# Designing a minibinder against cold shock protein CspA

The target is cold shock protein CspA from Pseudomonadota: MRESGVVRAFDPLKGYGFIRREKGKDVFFFYSEISEEDRLLYVGDIVSFVVEIKPKGPSALDVRREGRLFI

The starting minibinder is: MNKEERIDLYVEMIKEEGKKIKNKKVAKLLVDHAKDSTDFLKDGFFTIEEQIKNLEQVLGDEKDENQKLIIRIFIMVLKEVAQ

The two are predicted to dock like this:
Amino acid sequence: MRESGVVRAFDPLKGYGFIRREKGKDVFFFYSEISEEDRLLYVGDIVSFVVEIKPKGPSALDVRREGRLFI
Amino acid sequence: MNKEERIDLYVEMIKEEGKKIKNKKVAKLLVDHAKDSTDFLKDGFFTIEEQIKNLEQVLGDEKDENQKLIIRIFIMVLKEVAQ
């Protein structure tokens, strides 16, 4: 089941980031899990994703940009 | 060699690669990035092999030559310590 959240941190050079959910722990994601063709995400982007529970915590799969909170 | 020792070796090898880079701002970025990544590797958020596959995708999409150099070095050293 897909969840929604906001990109809290992302460094494309490191190749990973974190998504803040309204409820629950922040969710880790790899750059390679971004489903957008350009794989371009910024802090503040609204994303949807599927959560996979790994031993160390939640990880996101199939991360898609749904909108931007911007100036 | 256990997982933690491999990750420590990764950082030391990255430091040695940084010494070879003429652009010292690029060298610093390389070393700082490696140090920042060790906590996630040691905590098991991802494996060395998962990060290699992930970074190969990052490299394939990257256009900036300095960033490509950094990513190639990460991949090279991760592959060395994974053996």
């Amino acid at each position: 089941m897909r969840e929604s959240g906001v990109v809290r941190a992302f460094d494309p050079l490191k190749g990973y980031g974190f998504i803040r959910r309204e409820k629950g722990k922040d969710v880790f994601f790899f750059y390679s899990e971004i489903s957008e063709e350009d794989r371009l995400l910024y802090v503040g982007d609204i994303v949807s994703f599927v959560v996979e529970i790994k031993p160390k915590g939640p990880s996101a799969l199939d991360v898609r940009r749904e909108g931007r909170l911007f100036i | 060699m256990n997982k933690e020792e491999r990750i420590d070796l990764y950082v030391e090898m990255i430091k040695e690669e940084g010494k070879k880079i003429k652009n010292k701002k690029v060298a610093k970025l390389l070393v700082d990035h490696a140090k920042d990544s060790t906590d996630f590797l040691k905590d098991g958020f991802f494996t060395i092999e998962e990060q290699i596959k992930n970074l190969e995708q990052v490299l394939g999409d990257e256009k900036d030559e300095n960033q490509k150099l950094i990513i190639r070095i990460f991949i090279m050293v991760l592959k060395e310590v994974a053996q």

Every structure and binding outcome described here is a computed prediction, and none has been measured.

## Hydrophobic contacts of helix 4 and the loop

Step 1 is I70V, in the binder's helix 4, and in silico it should leave affinity for the target about the same. The isoleucine only grazes target L13, whereas the valine, though shorter by a carbon, rests against it. Both side chains are branched and nonpolar, which may be why the exchange matters so little. The starting design remains the current lead, the design on which each new variant is built and against which it is judged.

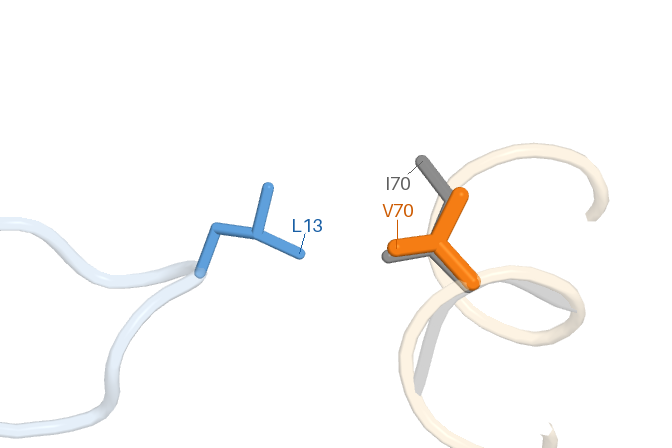
I70V is shown beside target L13, with the old side chain in gray, the new one in orange and the target residue in blue. Here and below, any dashes link polar atoms that lie close in one sampled model; some don't hold up in repeat predictions, and the text doesn't count them.

Step 2, F46L, is predicted to destabilize the complex. Binder F46 sits in the loop between helices 2 and 3 and lies against the aromatic rings of target Y16, F28 and F30. With leucine there, the binder cannot be placed reliably on the target. Leucine is also hydrophobic, so a plausible reading is that it lacks the reach or shape to span this patch. F46 stays.

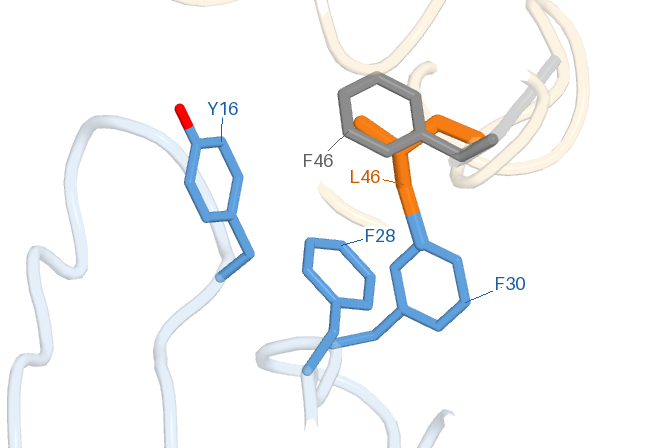
F46L is shown with target Y16, F28 and F30.

## The helices facing target L13, K14 and Y31

Step 3 assesses V58Y/Q67Y, whose predicted binding is weaker than that of the current lead. Binder V58, in helix 3, touches target Y31, and binder Q67, in helix 4, touches target L13. Tyrosine is bulkier than either and may crowd these sites, but the variant has no dependable modelled position, and neither replacement can be blamed alone. Both are dropped.

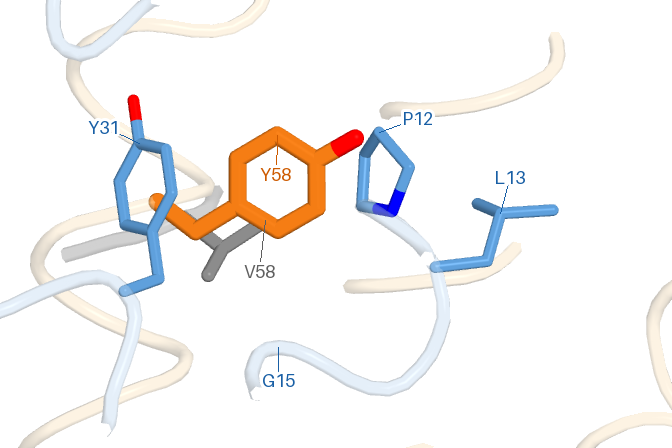
V58Y is shown with target P12, L13, G15 and Y31.

In silico, step 4, E50K/N54Y in helix 3, should lower affinity. Binder E50 lies against target F30 and forms a salt bridge with target K54. Binder N54 also touches F30, and it hydrogen-bonds to the target backbone at G15, Y31 and S32 and to the S32 side chain. How the variant docks is uncertain. Lysine would put like charges together, and tyrosine is unlikely to reproduce the bonding of a compact amide, so either could be costly. The lead is unchanged.

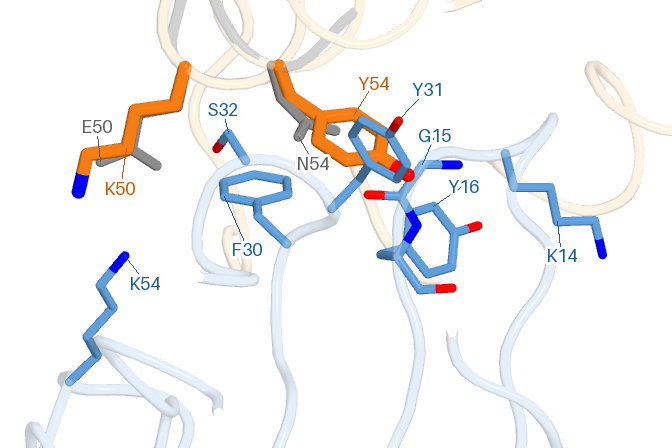
E50K/N54Y is laid onto the earlier design's pose, with target K14, G15, Y16, F30, Y31, S32 and K54.

The computed outcome of step 5, D36F/Q51A, is a less stable complex. Both original residues hold target K14: D36, in helix 2, lies against it and pairs with its charge, while Q51, in helix 3, hydrogen-bonds to its backbone. Phenylalanine and alanine side chains can make neither polar interaction, which may explain why no convincing arrangement of the complex emerges. The pair is set aside.

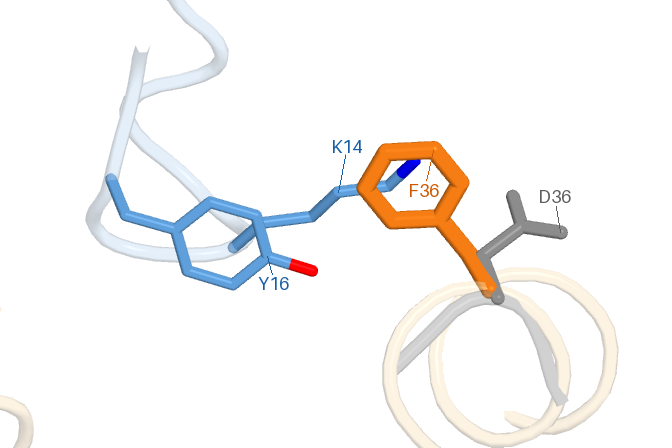
D36F is laid onto the earlier design's pose, with target K14 and Y16.

Step 6 assesses H33D/F74W, and its predicted binding is far stronger than that of the current lead. In helix 4, F74 has no steady contact with the target, but the larger W74 reaches target L13 and K14. In helix 2, H33 touches both of those residues, whereas D33 touches only K14 and sits near the like charge of target D11. Binder D36 keeps its salt bridge to K14 but loses its close packing there.

The indole may cover enough nonpolar surface to outweigh an awkward charge, or the aspartate may benefit from the nearby lysine. Because the replacements come together, the credit cannot be divided. Both are carried forward in the new lead.

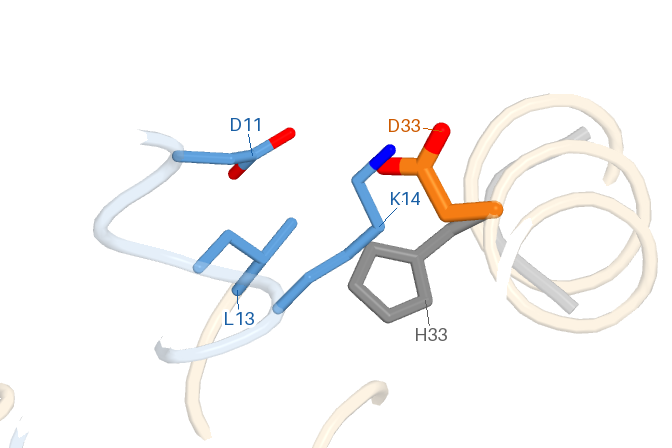
H33D is shown with target D11, L13 and K14.

## Helix 3 and the loop before it

In silico, step 7, L55V/Q57E in helix 3, should lower affinity sharply. In the lead, L55 just brushes target L13 and K14, and Q57 lies along target Y31, S32 and R39. The variant yields no trustworthy bound structure. Glutamate might seem a natural partner for R39, but a partly buried charge pays for the water it sheds. Valine, meanwhile, is smaller than leucine and less suited to a helix. Either effect is possible, and neither replacement is kept.

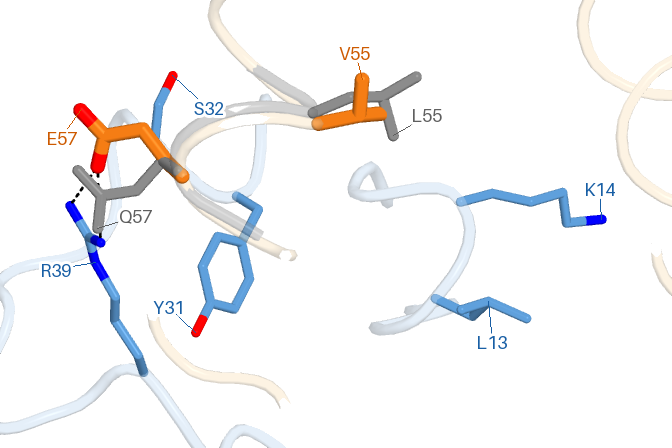
L55V/Q57E is shown with target L13, K14, Y31, S32 and R39.

Step 8, F45Q in the loop, is expected to destabilize the complex. In this lead, F45 only skims target F18, F28, K54 and K56. Glutamine settles against F28, K54 and K56, with hydrogen bonds from its own backbone to target K54 and to the backbone of target P58. Binder F40 gains contact with target F28, and binder V58 with target L13.

However, binder F46 loses target Y16, and binder W74 loses target K14. Those losses may outweigh the gains, although the contacts do not settle the matter. A residue can make more contacts while the design as a whole fares worse. F45 stays.

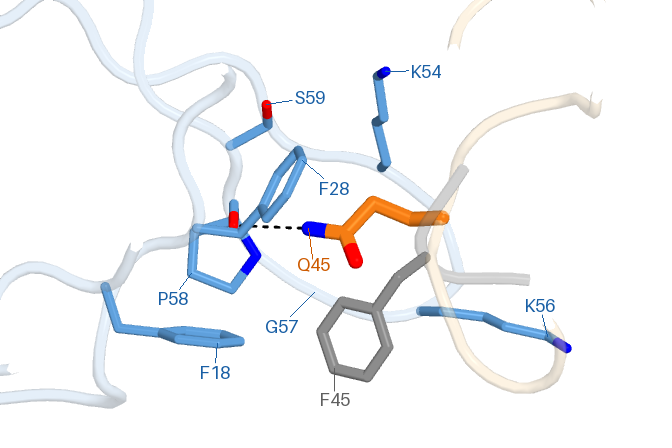
F45Q is shown with target F18, F28, K54, K56, G57, P58 and S59.

Step 9 assesses Q57V, whose modelled binding is far stronger than that of the current lead. Valine keeps the glutamine's contacts with target Y31 and S32 and gives up the one with R39. This is a single replacement, so the gain belongs to it, even though no new contact appears. A compact nonpolar group probably suits the Y31 ring better than a long polar one, an idea also consistent with the result for glutamate in step 7. V57 joins the lead.

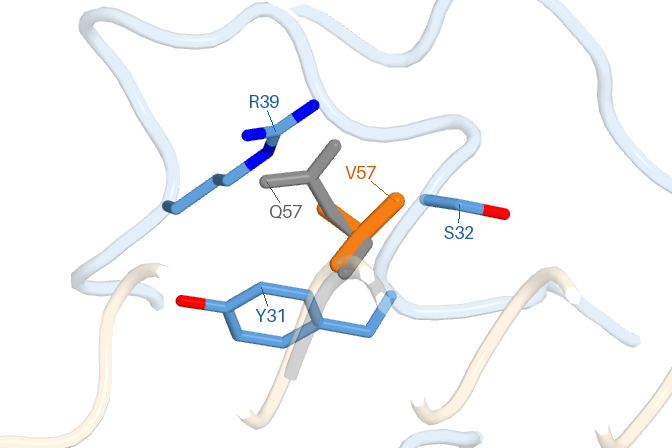
Q57V is shown with target Y31, S32 and R39.

Step 10 repeats F46L on the new lead, and in silico it should lower affinity greatly. Phenylalanine again spans target Y16, F28 and F30, and the leucine variant again cannot be docked with confidence. The gains made elsewhere do not appear to relax the demands on this loop position, so F46 is retained.

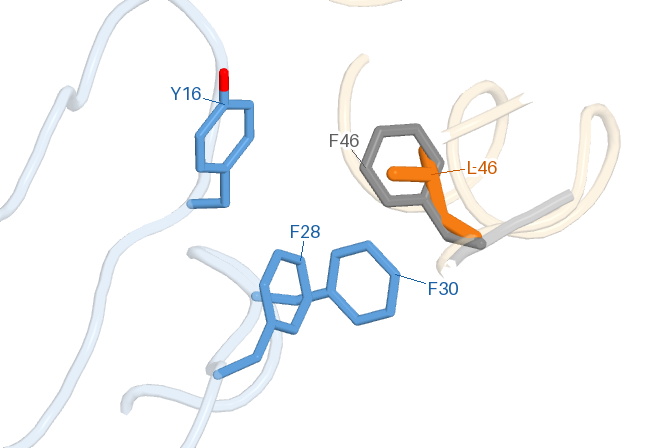
F46L is shown with target Y16, F28 and F30.

## The target's aromatic surface

The predicted outcome of step 11, F40D/N54E, is a less stable complex. In helix 2, D40 keeps the phenylalanine's contacts with target Y16 and F18 and adds a hydrogen bond to Y16, while binder S37 trades its own hydrogen bond to Y16 for simple contact. In helix 3, E54 still touches target F30 and bonds to S32, but the asparagine's bonds to the G15 and Y31 backbone are gone. Binder Q51 and W74 also lose their hold on target K14.

Carboxylates are probably poor neighbors for this aromatic surface, and unlike an amide they cannot ordinarily donate a hydrogen bond. Neither replacement goes forward.

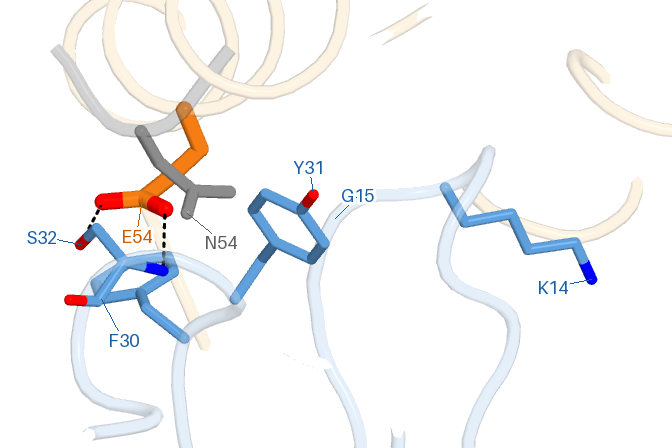
N54E is shown with target K14, G15, F30, Y31 and S32.

Step 12 assesses E50L/I71N, and its computed binding is far weaker than that of the current lead. L50 still rests on target F30 but cannot form the salt bridge to target K54. In helix 4, the polar N71 scarcely reaches target L13, which isoleucine contacts well. Binder L29 also loses L13, and W74 loses target K14. The missing charge pair, the looser cover around L13, or both could be responsible. The lead stands.

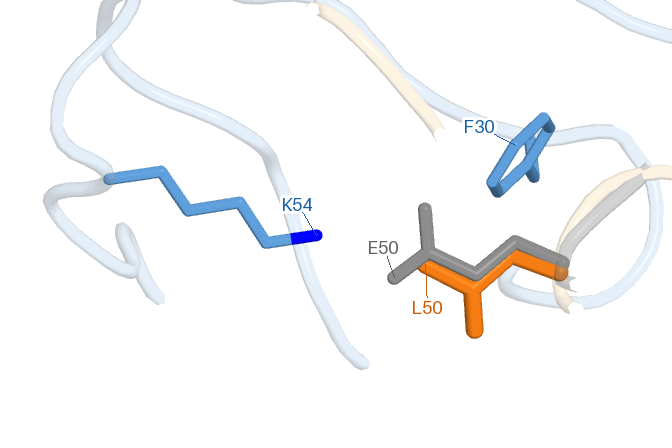
E50L is shown with target F30 and K54.

In silico, step 13, S37V/V58Y, should reduce affinity by a large margin. In helix 2, valine lacks the hydroxyl with which S37 bonds to target Y16, and it hardly meets that ring. Y58 keeps the valine's contact with target Y31, extends to P12, L13 and G15, and hydrogen-bonds to the backbone of P12 and L13.

Elsewhere, binder F45 and V57 gain contacts, but L29 loses target L13 and F46 loses target Y16. The bulky tyrosine may shift the binder out of its best fit, although both here and in step 3 it comes with another replacement. The variant is dropped.

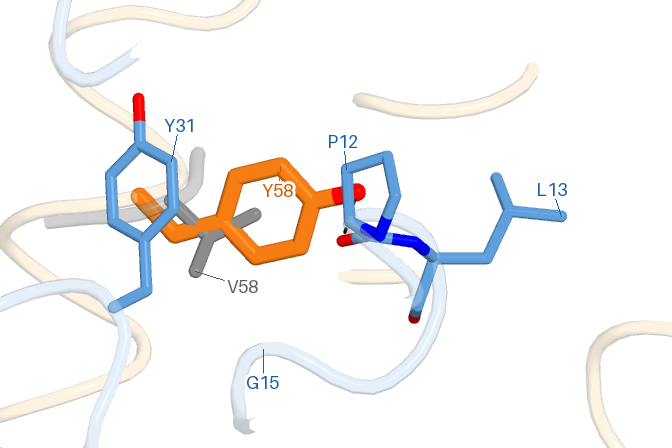
V58Y is shown with target P12, L13, G15 and Y31.

Step 14, F45L/F46L, is predicted to destabilize the complex severely. In the current lead, F45 lies against target F28 and K56, next to F46 on target Y16, F28 and F30. With both rings removed, the binder finds no reliable seat. F46L is already very damaging by itself in this lead, so the result says little about leucine at position 45. Both phenylalanines stay.

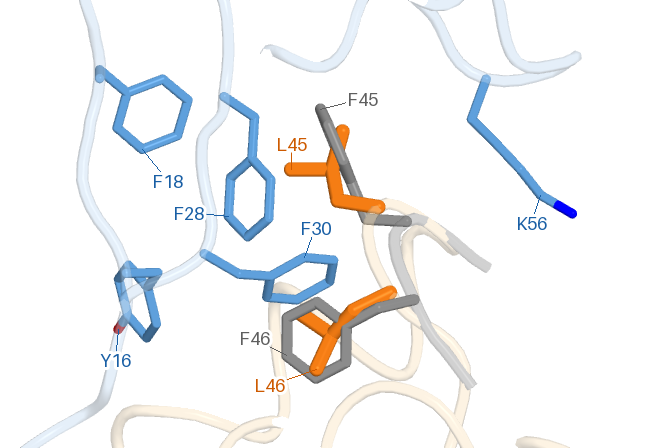
F45L/F46L is shown with target Y16, F18, F28, F30 and K56.

Step 15 assesses F40M/Q67K, whose predicted binding is stronger than that of the current lead. M40 keeps the contacts with target Y16 and F18 and also reaches F28. K67 lies against target L13 as glutamine does, and binder V57 gains contact with target R39. Flexible, unbranched methionine may fit among the rings better than a rigid phenyl group, but a contribution from the lysine cannot be excluded. Both replacements enter the lead.

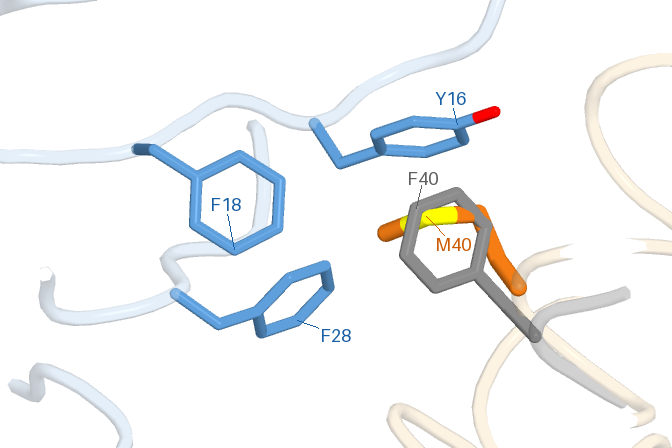
F40M is shown with target Y16, F18 and F28.

## The acidic residues of helix 2 and the adjoining loop

In silico, step 16, D36Y, should lower affinity sharply. Aspartate forms a salt bridge with target K14, and tyrosine exchanges this for contact with target Y16. Binder D33 is no longer close to target D11, yet that relief does not rescue the variant. Together with step 5, this suggests that position 36 is better served by a small acid than by a ring. D36 is kept.

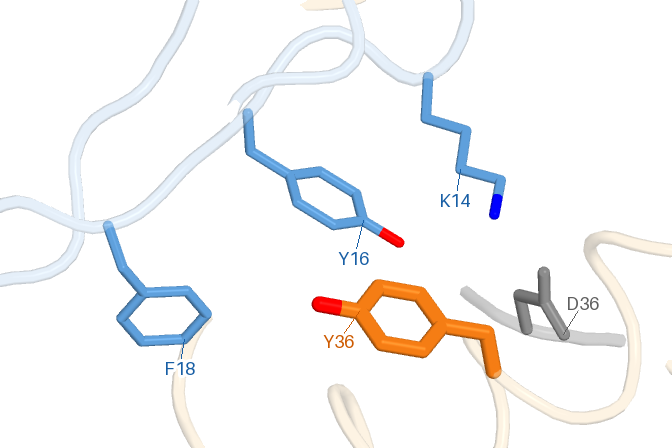
D36Y is shown with target K14, Y16 and F18.

Step 17, I7V/F46M, is expected to leave the stability of the complex essentially unchanged. Position 7, in helix 1, makes no steady target contact with either side chain. M46 meets target Y16, F28 and F30 just as phenylalanine does, while binder D36 and S37 gain packing with target K14 and Y16, respectively. Position 46 therefore seems not to require a ring: methionine may have the reach and flexibility that branched leucine lacks. With no clear gain, the lead stays as it is.

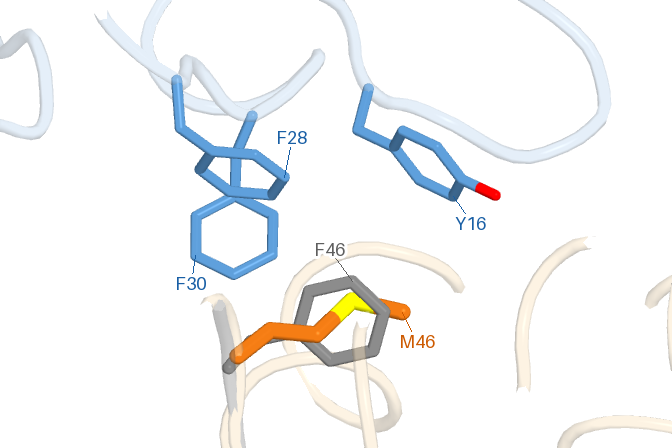
F46M is shown with target Y16, F28 and F30.

Step 18 assesses D33E/K67R, and its modelled binding is on par with that of the current lead. The longer E33 adds a salt bridge to its contact with target K14 but remains near target D11. R67 touches target L13 as lysine does, and binder S37 loses its hydrogen bond to target Y16. Both replacements preserve charge, and the gain and loss may cancel. Neither is adopted.

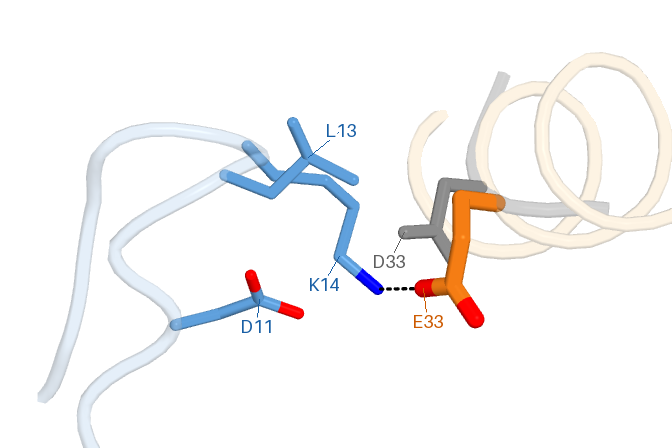
D33E is shown with target D11, L13 and K14.

In silico, step 19, F45Y, should not appreciably alter affinity. In this lead, F45 rests on target F18 and F28, and tyrosine keeps those contacts while also reaching target K56. The shared ring probably does the useful work, which would fit the poorer result for glutamine in step 8. F45 remains.

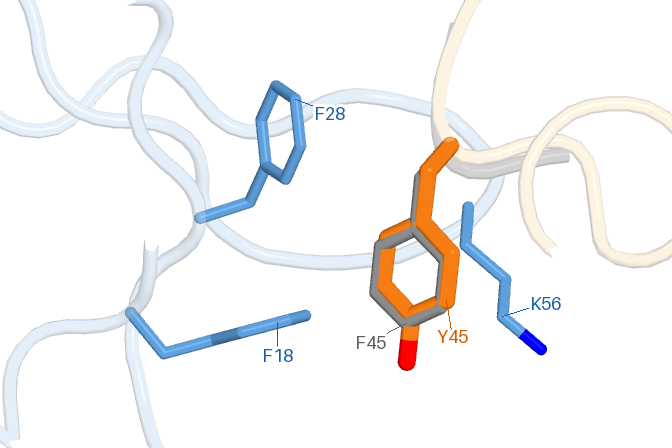
F45Y is shown with target F18, F28 and K56.

## The interface as a whole

The best design overall carries H33D/F40M/Q57V/Q67K/F74W and is predicted to bind far more strongly than the start, with a confidently modelled interface.

Its sequence is: MNKEERIDLYVEMIKEEGKKIKNKKVAKLLVDDAKDSTDMLKDGFFTIEEQIKNLEVVLGDEKDENKKLIIRIWIMVLKEVAQ

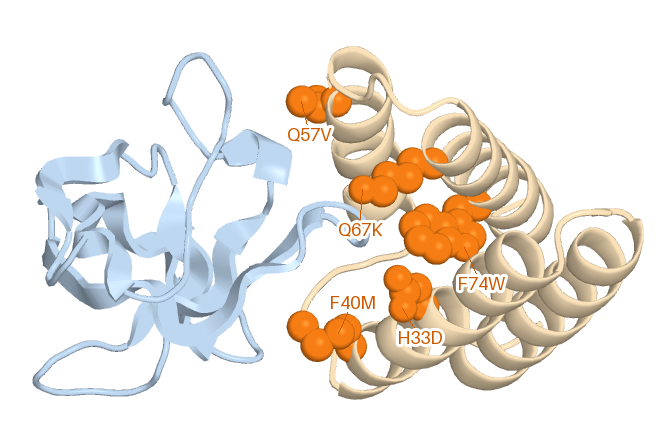
The whole final complex is shown with the target in pale blue, the binder in pale orange and the side chains that differ from the start as orange spheres.

The predictions favor a binder that covers CspA's exposed rings with well-fitted nonpolar side chains. Over target Y16, F18, F28 and F30, that means phenylalanine or methionine at binder position 46, phenylalanine or tyrosine at 45, and methionine at 40, whose benefit is seen only together with K67. Beside target Y31, they favor compact valines at 57 and 58. Around target L13, they favor binder L29, I71 and W74, with lysine or arginine at 67 and either isoleucine or valine at 70. The benefit of W74 is seen only together with D33.

They also favor keeping the polar contacts that frame this surface. Binder D36 pairs with target K14, E50 with target K54, and D61, which is never varied, with target R39. Either acid serves at position 33. The amides of binder Q51 and N54 bond to the target's backbone, and binder S37 bonds to target Y16.

The clearest choices to avoid, each predicted to weaken binding on its own, are leucine at 46, glutamine at 45 and tyrosine at 36. Paired replacements argue less firmly against acids at 40, 54 and 57, tyrosine at 54, 58 and 67, a polar residue at 71, and loss of the acid at 50. On this surface, the predictions favor a side chain of suitable shape and chemistry over one that merely touches more of the target.